# Tuning a minibinder against a Corynebacterium sensory transduction regulator

The starting design is a 65-residue minibinder that lays two helices across the strands and a neighbouring helix of its target, a bacterial sensory transduction regulator from Corynebacterium. All structures and effects on binding described here come from computational prediction, not laboratory measurement.

Target sequence: MGLATITAQRLRDVAYALGGNISHDEAVTRIWFDTVVIECQYFEEQQVLDIHGIWRPLIRGPIQNEVIAAVHDYNRNYLEPDLIFEFEETHALIVGGRCALACASGLSDVQLADFMSQSIDFIRSAIAALEEEFPELIVMEER

Starting binder: ELTVEELFKKVQKEGRKFAEENFDSEFEKKDFLFSFLLENGSNYYLLEEDPEEFLKEAKEFMEKH

Structure prediction before any mutation:
């Protein structure tokens, strides 16, 4: 079979096949890992598939400057993903990454699964590199 | 005088306002904000050394759109 239009249901189906802890609303499919949440969304009007990852620990205090430098260094040394950061009103630093694909012609099931899997791997690898540098930020929940 | 965090947050707020005022679709707003934060991150070294240049670069980014 050839290419088919991306839909939220197709994203859910791929996410379940990849395994893990999945949640979703009408538009966004979320895959929950220990320290990263991946959000997958297809923007129909622009025909873009967007994969966004958010590093789950909240980063506070002076270590923020070191994390910012590491994000900058990662972006200089790797093509994907692009990492960004922002500050919350609560003074926490949030780090995330993104992969996106223009797919106006649609994707086959294999192409969709490959893109999602590869994007998740890029994002998780970037975050894992940060976690190796900042293990003190990985605080396991008592529940 | 603004701290590094306060200056960066000020620019974040301006970018969010710009996105809401200048784009109609959710994707365009999200895509702009991601690109804006990426640009600001690449310029982070300016926050302490030349905050006026940081602000200028951020303003020019918004003006390009």
């Amino acid at each position: 079979m050839g290419l088919a239009t991306i839909t939220a249901q197709r994203l859910r189906d791929v996410a379940y096949a990849l395994g893990g802890n999945i949640s979703h609303d009408e538009a966004v499919t979320r895959i929950w890992f220990d320290t990263v949440v991946i959000e997958c969304q297809y923007f129909e009007e622009q025909q873009v598939l967007d994969i966004h990852g958010i590093w789950r620990p909240l980063i506070r205090g002076p270590i923020q400057n070191e994390v910012i430098a590491a994000v900058h260094d990662y972006n200089r040394n790797y093509l994907e993903p692009d990492l960004i950061f922002e500050f919350e009103e609560t003074h926490a630093l949030i780090v995330g990454g993104r992969c996106a694909l223009a797919c106006a012609s649609g994707l086959s099931d294999v192409q969709l699964a490959d893109f999602m899997s590869q994007s998740i791997d890029f994002i998780r690898s970037a975050i894992a590199a940060l976690e190796e540098e900042f293990p003190e930020l990985i605080v396991m929940e008592e529940r | 005088e603004l701290t590094v965090e306060e200056l960066f947050k000020k620019v974040q707020k301006e970018g969010r306002k710009f996105a809401e005022e200048n784009f109609d679709s959710e994707f365009e707003k999200k895509d702009f904000l991601f690109s804006f934060l990426l640009e600001n991150g690449s310029n982070y070294y300016l926050l302490e050394e030349d905050p006026e240049e940081f602000l200028k670069e951020a303003k020019e980014f918004m003006e390009k759109h």

On the binder's first helix, E5, F8 and K9 gather around target F87, while Q12 and R16 meet target E86. On its second helix, F27 rests against target F43, K30 and D31 pair with target D50 and R98 respectively, F34, L37 and L38 cover target I84, and Y44 reaches target I68 and F85.

## Step 1: L38R + Y45F

What is L38R + Y45F likely to do to binding?

Result: Likely enhance it. On the second helix, R38 keeps leucine's contact with target I84, reaches N75 and forms a salt bridge with D82. Binder Y45 has no steady partner, whereas F45, lacking the hydroxyl, settles against target N65, I68 and A69. Either substitution could supply the gain, and both enter the running best.

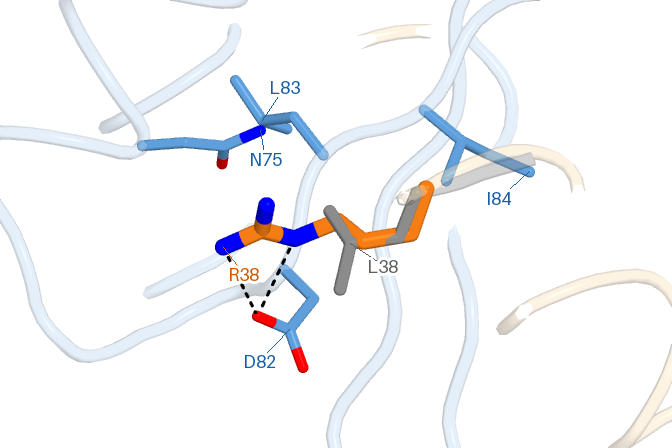
L38R beside target N75, D82 and I84, with the old side chain gray, the new one orange and target residues blue. Dashes in these pictures mark polar contacts in a single prediction; the description keeps to bonds found in a majority of the models.

## Step 2: E5V

Does E5V leave predicted binding better or worse than the running best?

Result: Better. This first-helix position gives up a hydrogen bond to target H91 but stays against F87, whose ring probably suits nonpolar valine better than charged glutamate. Binder K9 also gains contact with target H91, and binder F34 with target H52. E5V is carried forward.

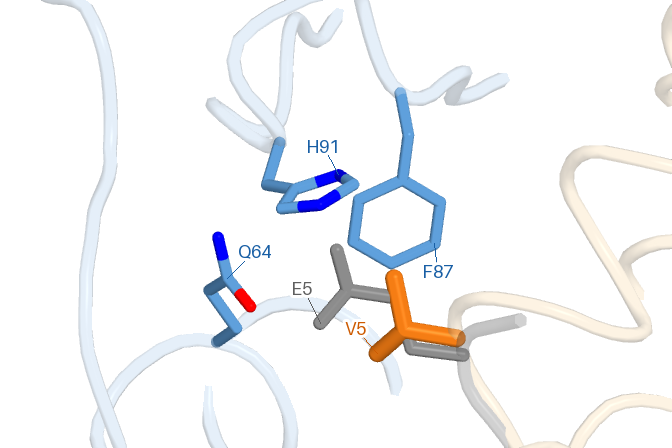
E5V with target Q64, F87 and H91.

## Step 3: Q12A + E26A

Is Q12A + E26A predicted to be harmful or helpful?

Result: Very harmful, apparently. On the first helix, alanine cannot reproduce Q12's contact with target E86 or its hydrogen bond to the F87 backbone. Binder E26, on the second helix, only grazes target F43, so losing glutamine seems the likelier cause. Binder F34 and L37 also lose target H52 and I84, respectively. Neither substitution is kept.

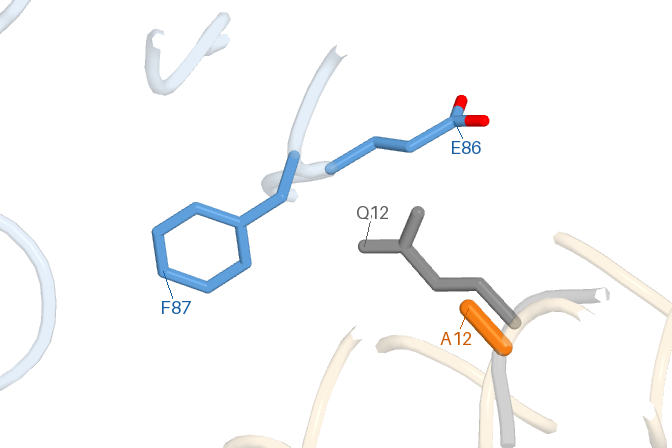
Q12A beside target E86 and F87.

## Step 4: V4P + K9I

Is the V4P + K9I variant modelled as affinity-enhancing, affinity-reducing or neutral?

Result: Affinity-enhancing. Isoleucine gives up lysine's hydrogen bonds to target H91 and the E88 and E89 backbone, but offers a nonpolar surface to F87 and H91. Binder E6 now touches target H91, and binder K13 pairs with target E89. Position 4 has no steady contact either way, though proline may suit the start of the first helix. Both substitutions join the running best, their separate contributions unknown.

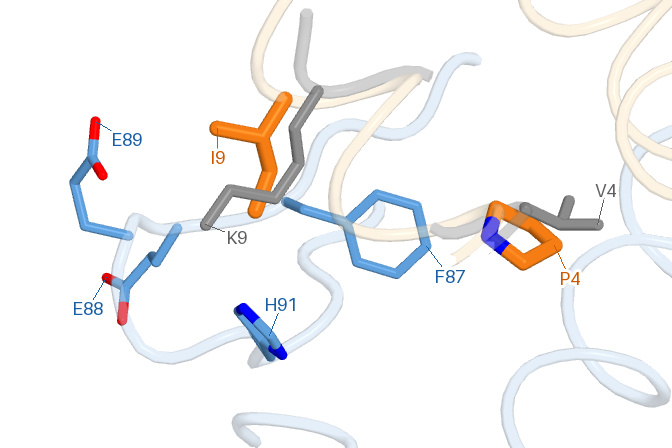
V4P + K9I with target F87, E88, E89 and H91.

## Step 5: L37E + G41A

Relative to the running best, would L37E + G41A be expected to raise or lower binding?

Result: Lower it sharply, most likely. On the second helix, L37 lies against target I84 and E86; glutamate instead puts a negative charge near E86, probably causing repulsion. Binder A41 keeps the backbone hydrogen bond to target H72 and adds contact with F85, though its methyl group could crowd the interface. Binder R38 loses target N75. The pair is dropped.

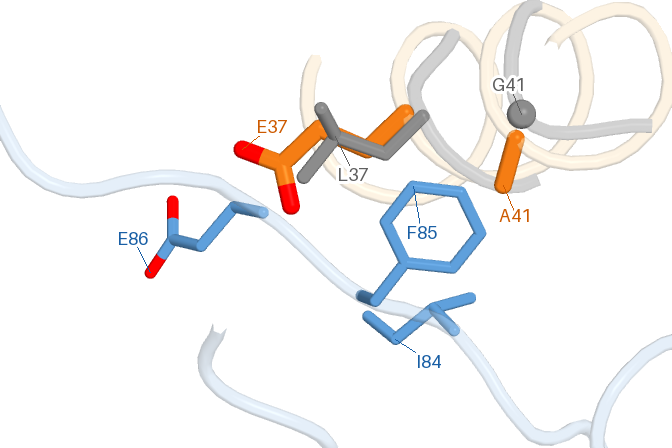
L37E + G41A beside target I84, F85 and E86.

## Step 6: R16K + R38Y

Does R16K + R38Y weaken or strengthen predicted binding?

Result: Neither; it is about steady. On the first helix, K16 loses arginine's salt bridge to target E86. On the second, Y38 gives up the bridge to target D82 but still lies against N75, D82 and I84. This suggests neither bridge is essential, although opposing effects could cancel. The running best keeps both arginines.

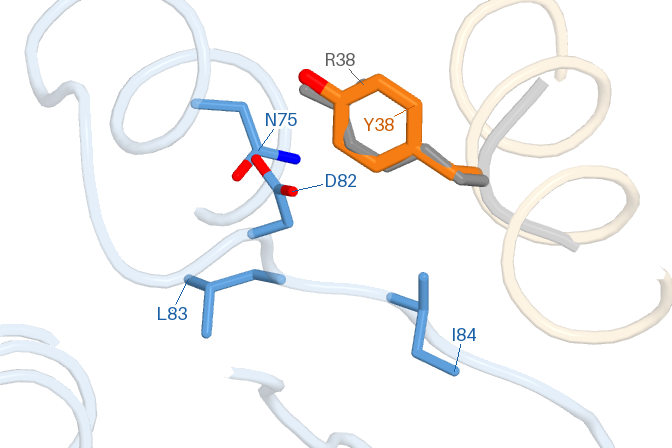
R38Y among target N75, D82, L83 and I84.

## Step 7: E6A + F8I

What is E6A + F8I likely to do to binding?

Result: Likely diminish it greatly. In the running best, first-helix E6 touches target H91, and binder F8 sits against target F85 and F87. The variant cannot be placed reliably, so its contacts are unknown. Isoleucine may fail to fill the ring's place in that aromatic cluster, but E6A could contribute too. Both are discarded.

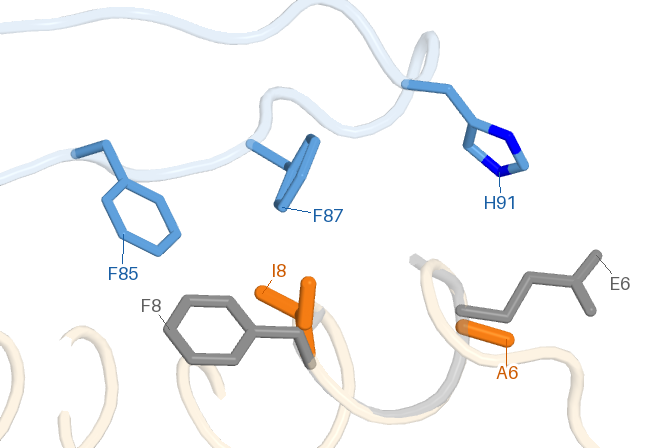
E6A + F8I laid onto the earlier design's pose, beside target F85, F87 and H91.

## Step 8: K30N + F45L

Is K30N + F45L expected to bind better or worse than the running best?

Result: Far worse. Both second-helix side chains shorten. Binder K30 contacts target F43 and H52 and pairs with D50, whereas asparagine merely brushes F43. Binder F45 spans target N65, I68, A69 and H72, whereas leucine finds no lasting contact. Lost reach at either site could explain the decline, and the running best stands.

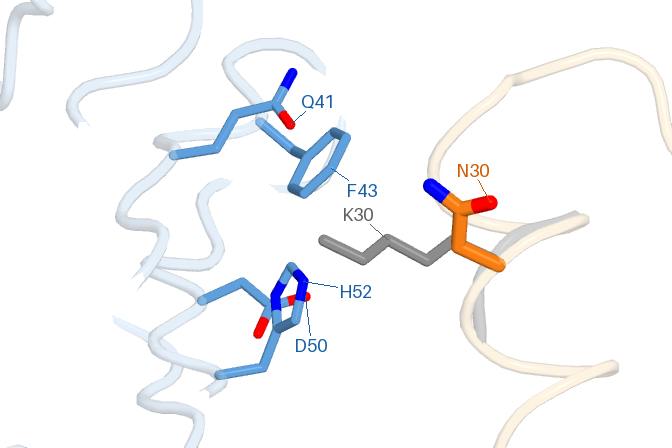
K30N with target Q41, F43, D50 and H52.

## Step 9: F27L + F34E

Is F27L + F34E harmful or helpful to modelled binding?

Result: Markedly harmful, apparently. On the second helix, L27 retains phenylalanine's target partners F43, Q46 and V48. Binder E34 gains a salt bridge with target R98 but loses D82, and binder K30 slips off target F43. Replacing a ring with a charge beside nonpolar target I84 may cost more than the bridge repays, though F27L could share the blame. Neither is retained.

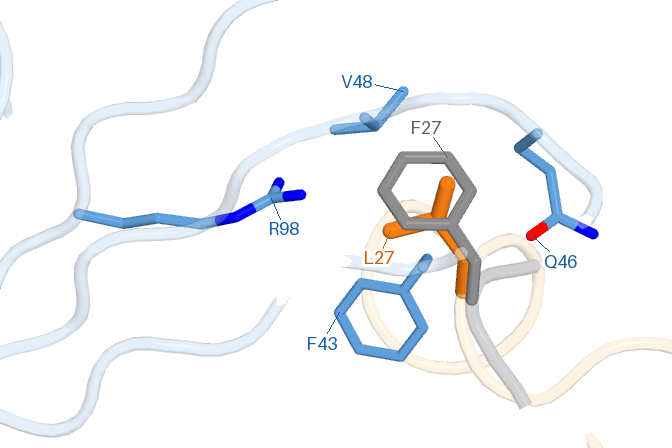
F27L near target F43, Q46 and V48.

## Step 10: E26R

Would E26R be expected to raise or lower binding relative to the running best?

Result: Lower it, most likely. Early in the second helix, glutamate only skims target F43, and arginine does little more at Q41 and F43. Binder K30 loses its contact with target F43, perhaps displaced by the nearby positive charge, but these faint contacts offer no firm explanation. Binder E26 stays.

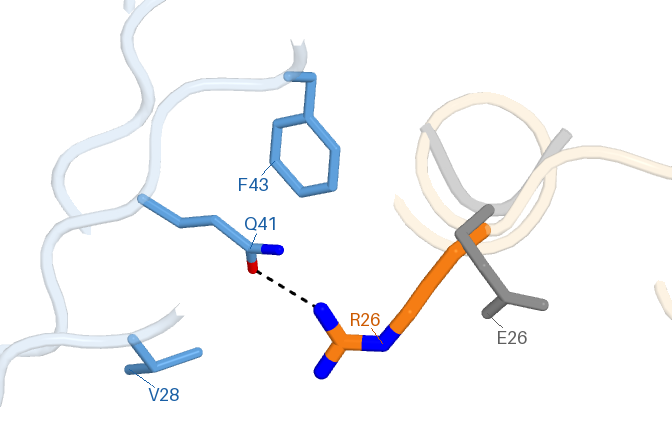
E26R with target V28, Q41 and F43.

## Step 11: D31N + L37M

Is D31N + L37M predicted to weaken or strengthen binding?

Result: Weaken it. Neutral N31 turns the binder's salt bridge with target R98 into a hydrogen bond. Farther along the second helix, M37 keeps target E86 but loses I84. Reduced charge attraction, a looser nonpolar fit or both may be responsible. The running best is unchanged.

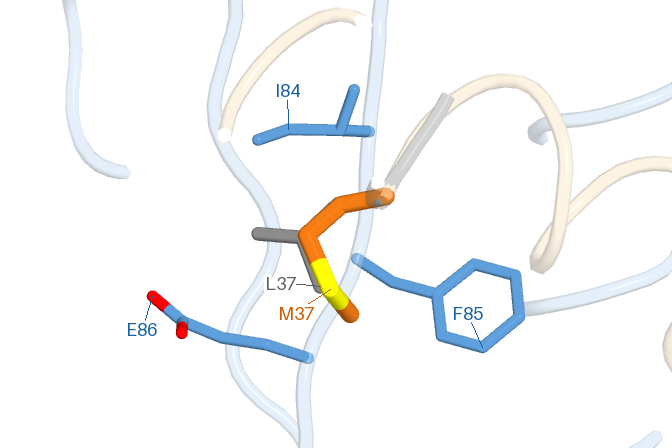
L37M beside target I84, F85 and E86.

## Step 12: Q12D + R38D

What is the likely effect of Q12D + R38D on binding?

Result: Likely a large loss. On the first helix, D12 loses the hydrogen bond to target F87's backbone and sits near negatively charged E86. On the second, D38 forfeits target N75 and the D82 salt bridge, only grazing L83 and I84. Short acidic side chains seem poorly matched to these acidic surroundings, though their effects are not separated. Both are dropped.

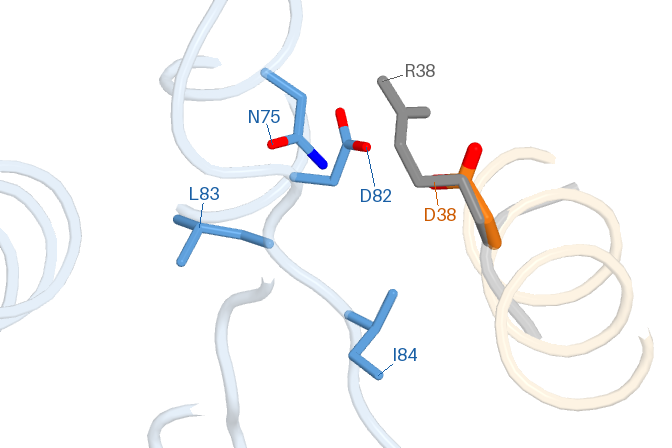
R38D with target N75, D82, L83 and I84.

## Step 13: F27Q + Y44M

Does F27Q + Y44M leave computed binding better or worse than the running best?

Result: Much worse. Near opposite ends of the second helix, F27 normally meets target F43, Q46 and V48, while Y44 meets target I68, F85 and F87. The variant has no dependable placement from which to read new contacts. Removing both rings plausibly unseats the helix, but which matters more is unclear. Both rings stay.

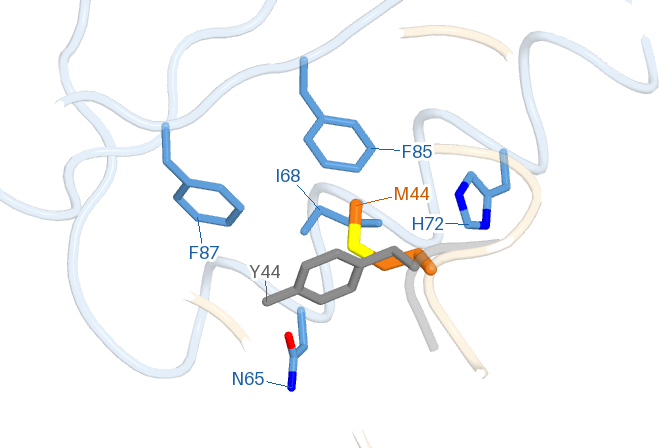
Y44M laid onto the earlier design's pose, near target I68, F85 and F87.

## Step 14: R38W

Is R38W expected to be harmful or helpful?

Result: Very harmful, apparently. Tryptophan keeps target I84 but loses N75 and the D82 salt bridge. Its bulk seems to shift the second helix: binder G41 loses its hydrogen bond to target H72, and binder Y44 leaves target I68 and F85. New contacts, from binder S42 to target H72 and binder F45 to target F85 and F87, evidently fail to compensate. Arginine remains.

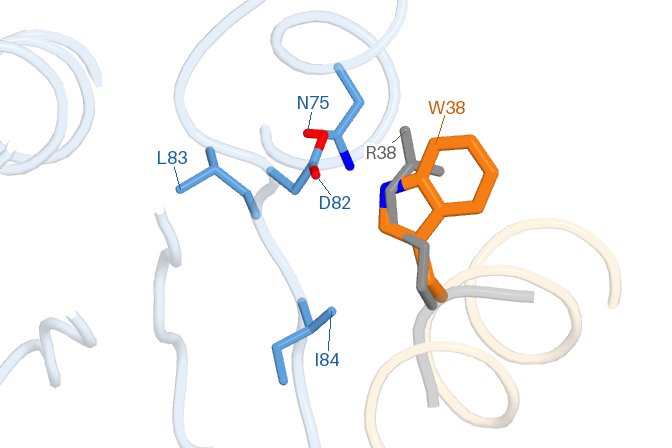
R38W beside target N75, D82, L83 and I84.

## Step 15: R16Y + F45M

Do the predictions class R16Y + F45M as affinity-enhancing, affinity-reducing or neutral?

Result: Affinity-reducing. First-helix Y16 replaces the salt bridge to target E86 with a hydrogen bond. Second-helix M45 touches only target A69, giving up N65, I68 and H72. Since step 6 tolerates losing the same bridge, the missing phenylalanine ring is the likelier cause. Neither substitution is adopted.

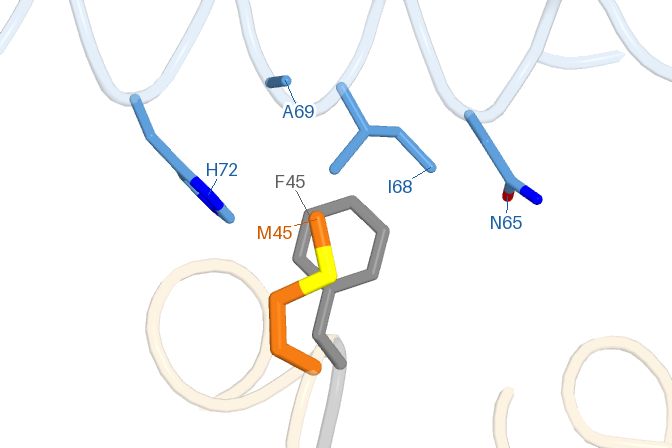
F45M with target N65, I68, A69 and H72.

## Step 16: G41I

Compared with the running best, is G41I expected to raise or lower binding?

Result: Lower it greatly, most likely. Isoleucine touches target I84 and F85, but the backbone hydrogen bond to H72 disappears, and binder F45 loses target N65. Glycine probably lets the second helix approach closely, whereas a branched side chain props it away. Binder G41 is kept.

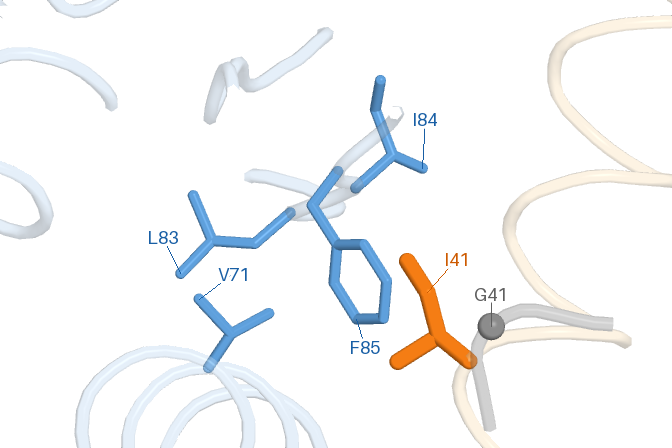
G41I among target V71, L83, I84 and F85.

## Step 17: I9L

Does I9L weaken or strengthen modelled binding?

Result: Neither; it holds roughly steady. Leucine preserves the first helix's contacts with target F87 and H91 and also reaches E88 and E89, without evident benefit. Either nonpolar side chain seems adequate here. The running best retains I9.

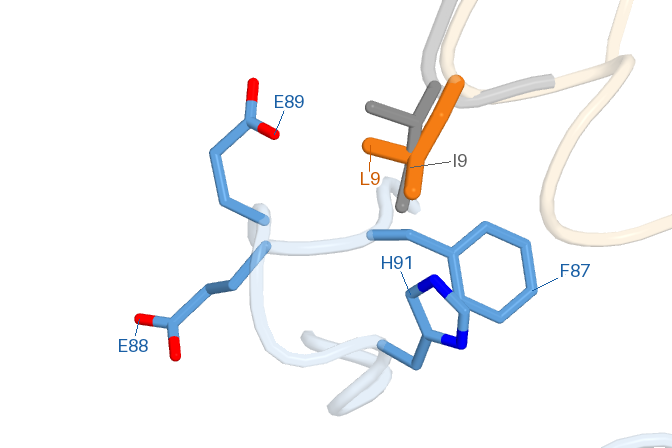
I9L beside target F87, E88, E89 and H91.

## Step 18: F8W + K30L

What is F8W + K30L likely to do to binding?

Result: Likely little or nothing. First-helix W8 maintains aromatic contact with target F85 and F87. Second-helix L30 keeps target F43 while losing H52 and the D50 salt bridge. Elsewhere, binder I9 trades target H91 for E89, binder F27 gains target L101, and binder F34 loses target D82. Keeping the target's phenylalanines covered may be enough. The pair is not carried forward.

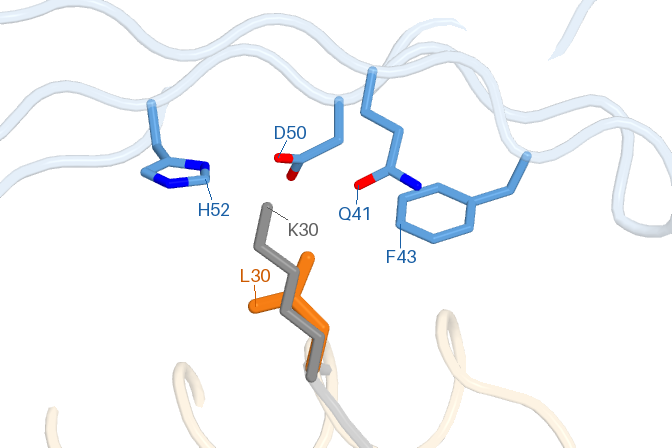
K30L near target Q41, F43, D50 and H52.

## Step 19: I9L + K30I

Does I9L + K30I leave binding better or worse than the running best?

Result: Neither; predicted binding looks about equal. Binder L9 keeps target F87, exchanging H91 for E88 and E89, and binder I30 retains only target F43. Because I9L alone is neutral, K30I appears neutral too, suggesting that nonpolar contact can stand in for lysine's salt bridge to target D50. The running best stands.

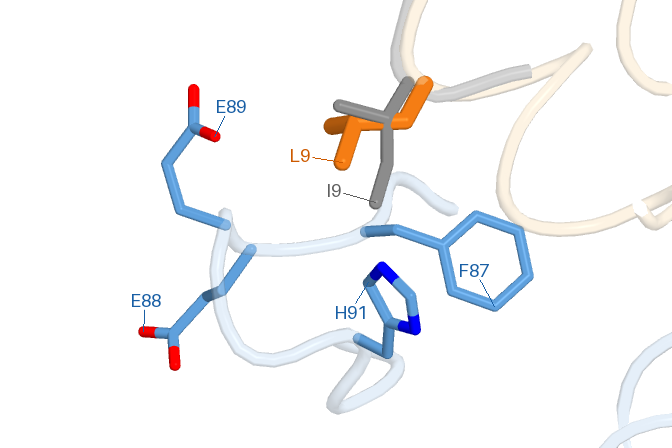
I9L with target F87, E88, E89 and H91.

## The overall best design

The design from step 4 is the overall best. It carries V4P + E5V + K9I + L38R + Y45F and is predicted to bind far better than the start, with a confidently modelled interface.

Final binder: ELTPVELFIKVQKEGRKFAEENFDSEFEKKDFLFSFLRENGSNYFLLEEDPEEFLKEAKEFMEKH

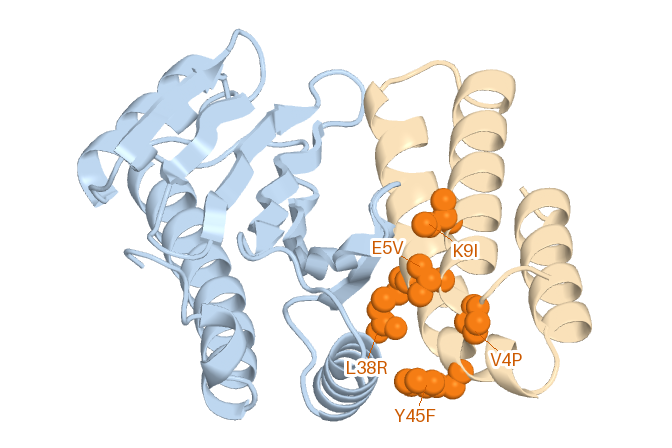
The whole final complex, with the target pale blue, the binder pale orange and side chains that differ from the start as orange spheres.

## What does this target want from a binder?

The predictions favor nonpolar cover for target F85 and F87: valine at binder position 5, an aromatic ring at 8, and isoleucine or leucine at 9. Along the second helix, they favor F27 against target F43, F34 and L37 over target I84, and Y44 and F45 around target I68. Most of these preferences are inferred from paired substitutions.

Among polar contacts, they favor binder Q12 reaching target F87's backbone and binder D31 pairing with target R98. Binder position 38 suits arginine or tyrosine, both spanning target N75, D82 and I84. Binder position 30 accepts lysine, leucine or isoleucine, each resting against target F43, and position 41 does best as glycine.

The clearest things to avoid in the binder are tryptophan at 38, isoleucine at 41 and, less severely, arginine at 26, each predicted to hurt on its own. The predictions also disfavor variants with acidic side chains at 12, 34, 37 or 38, which face the target strand where nonpolar I84 lies between acidic D82 and E86.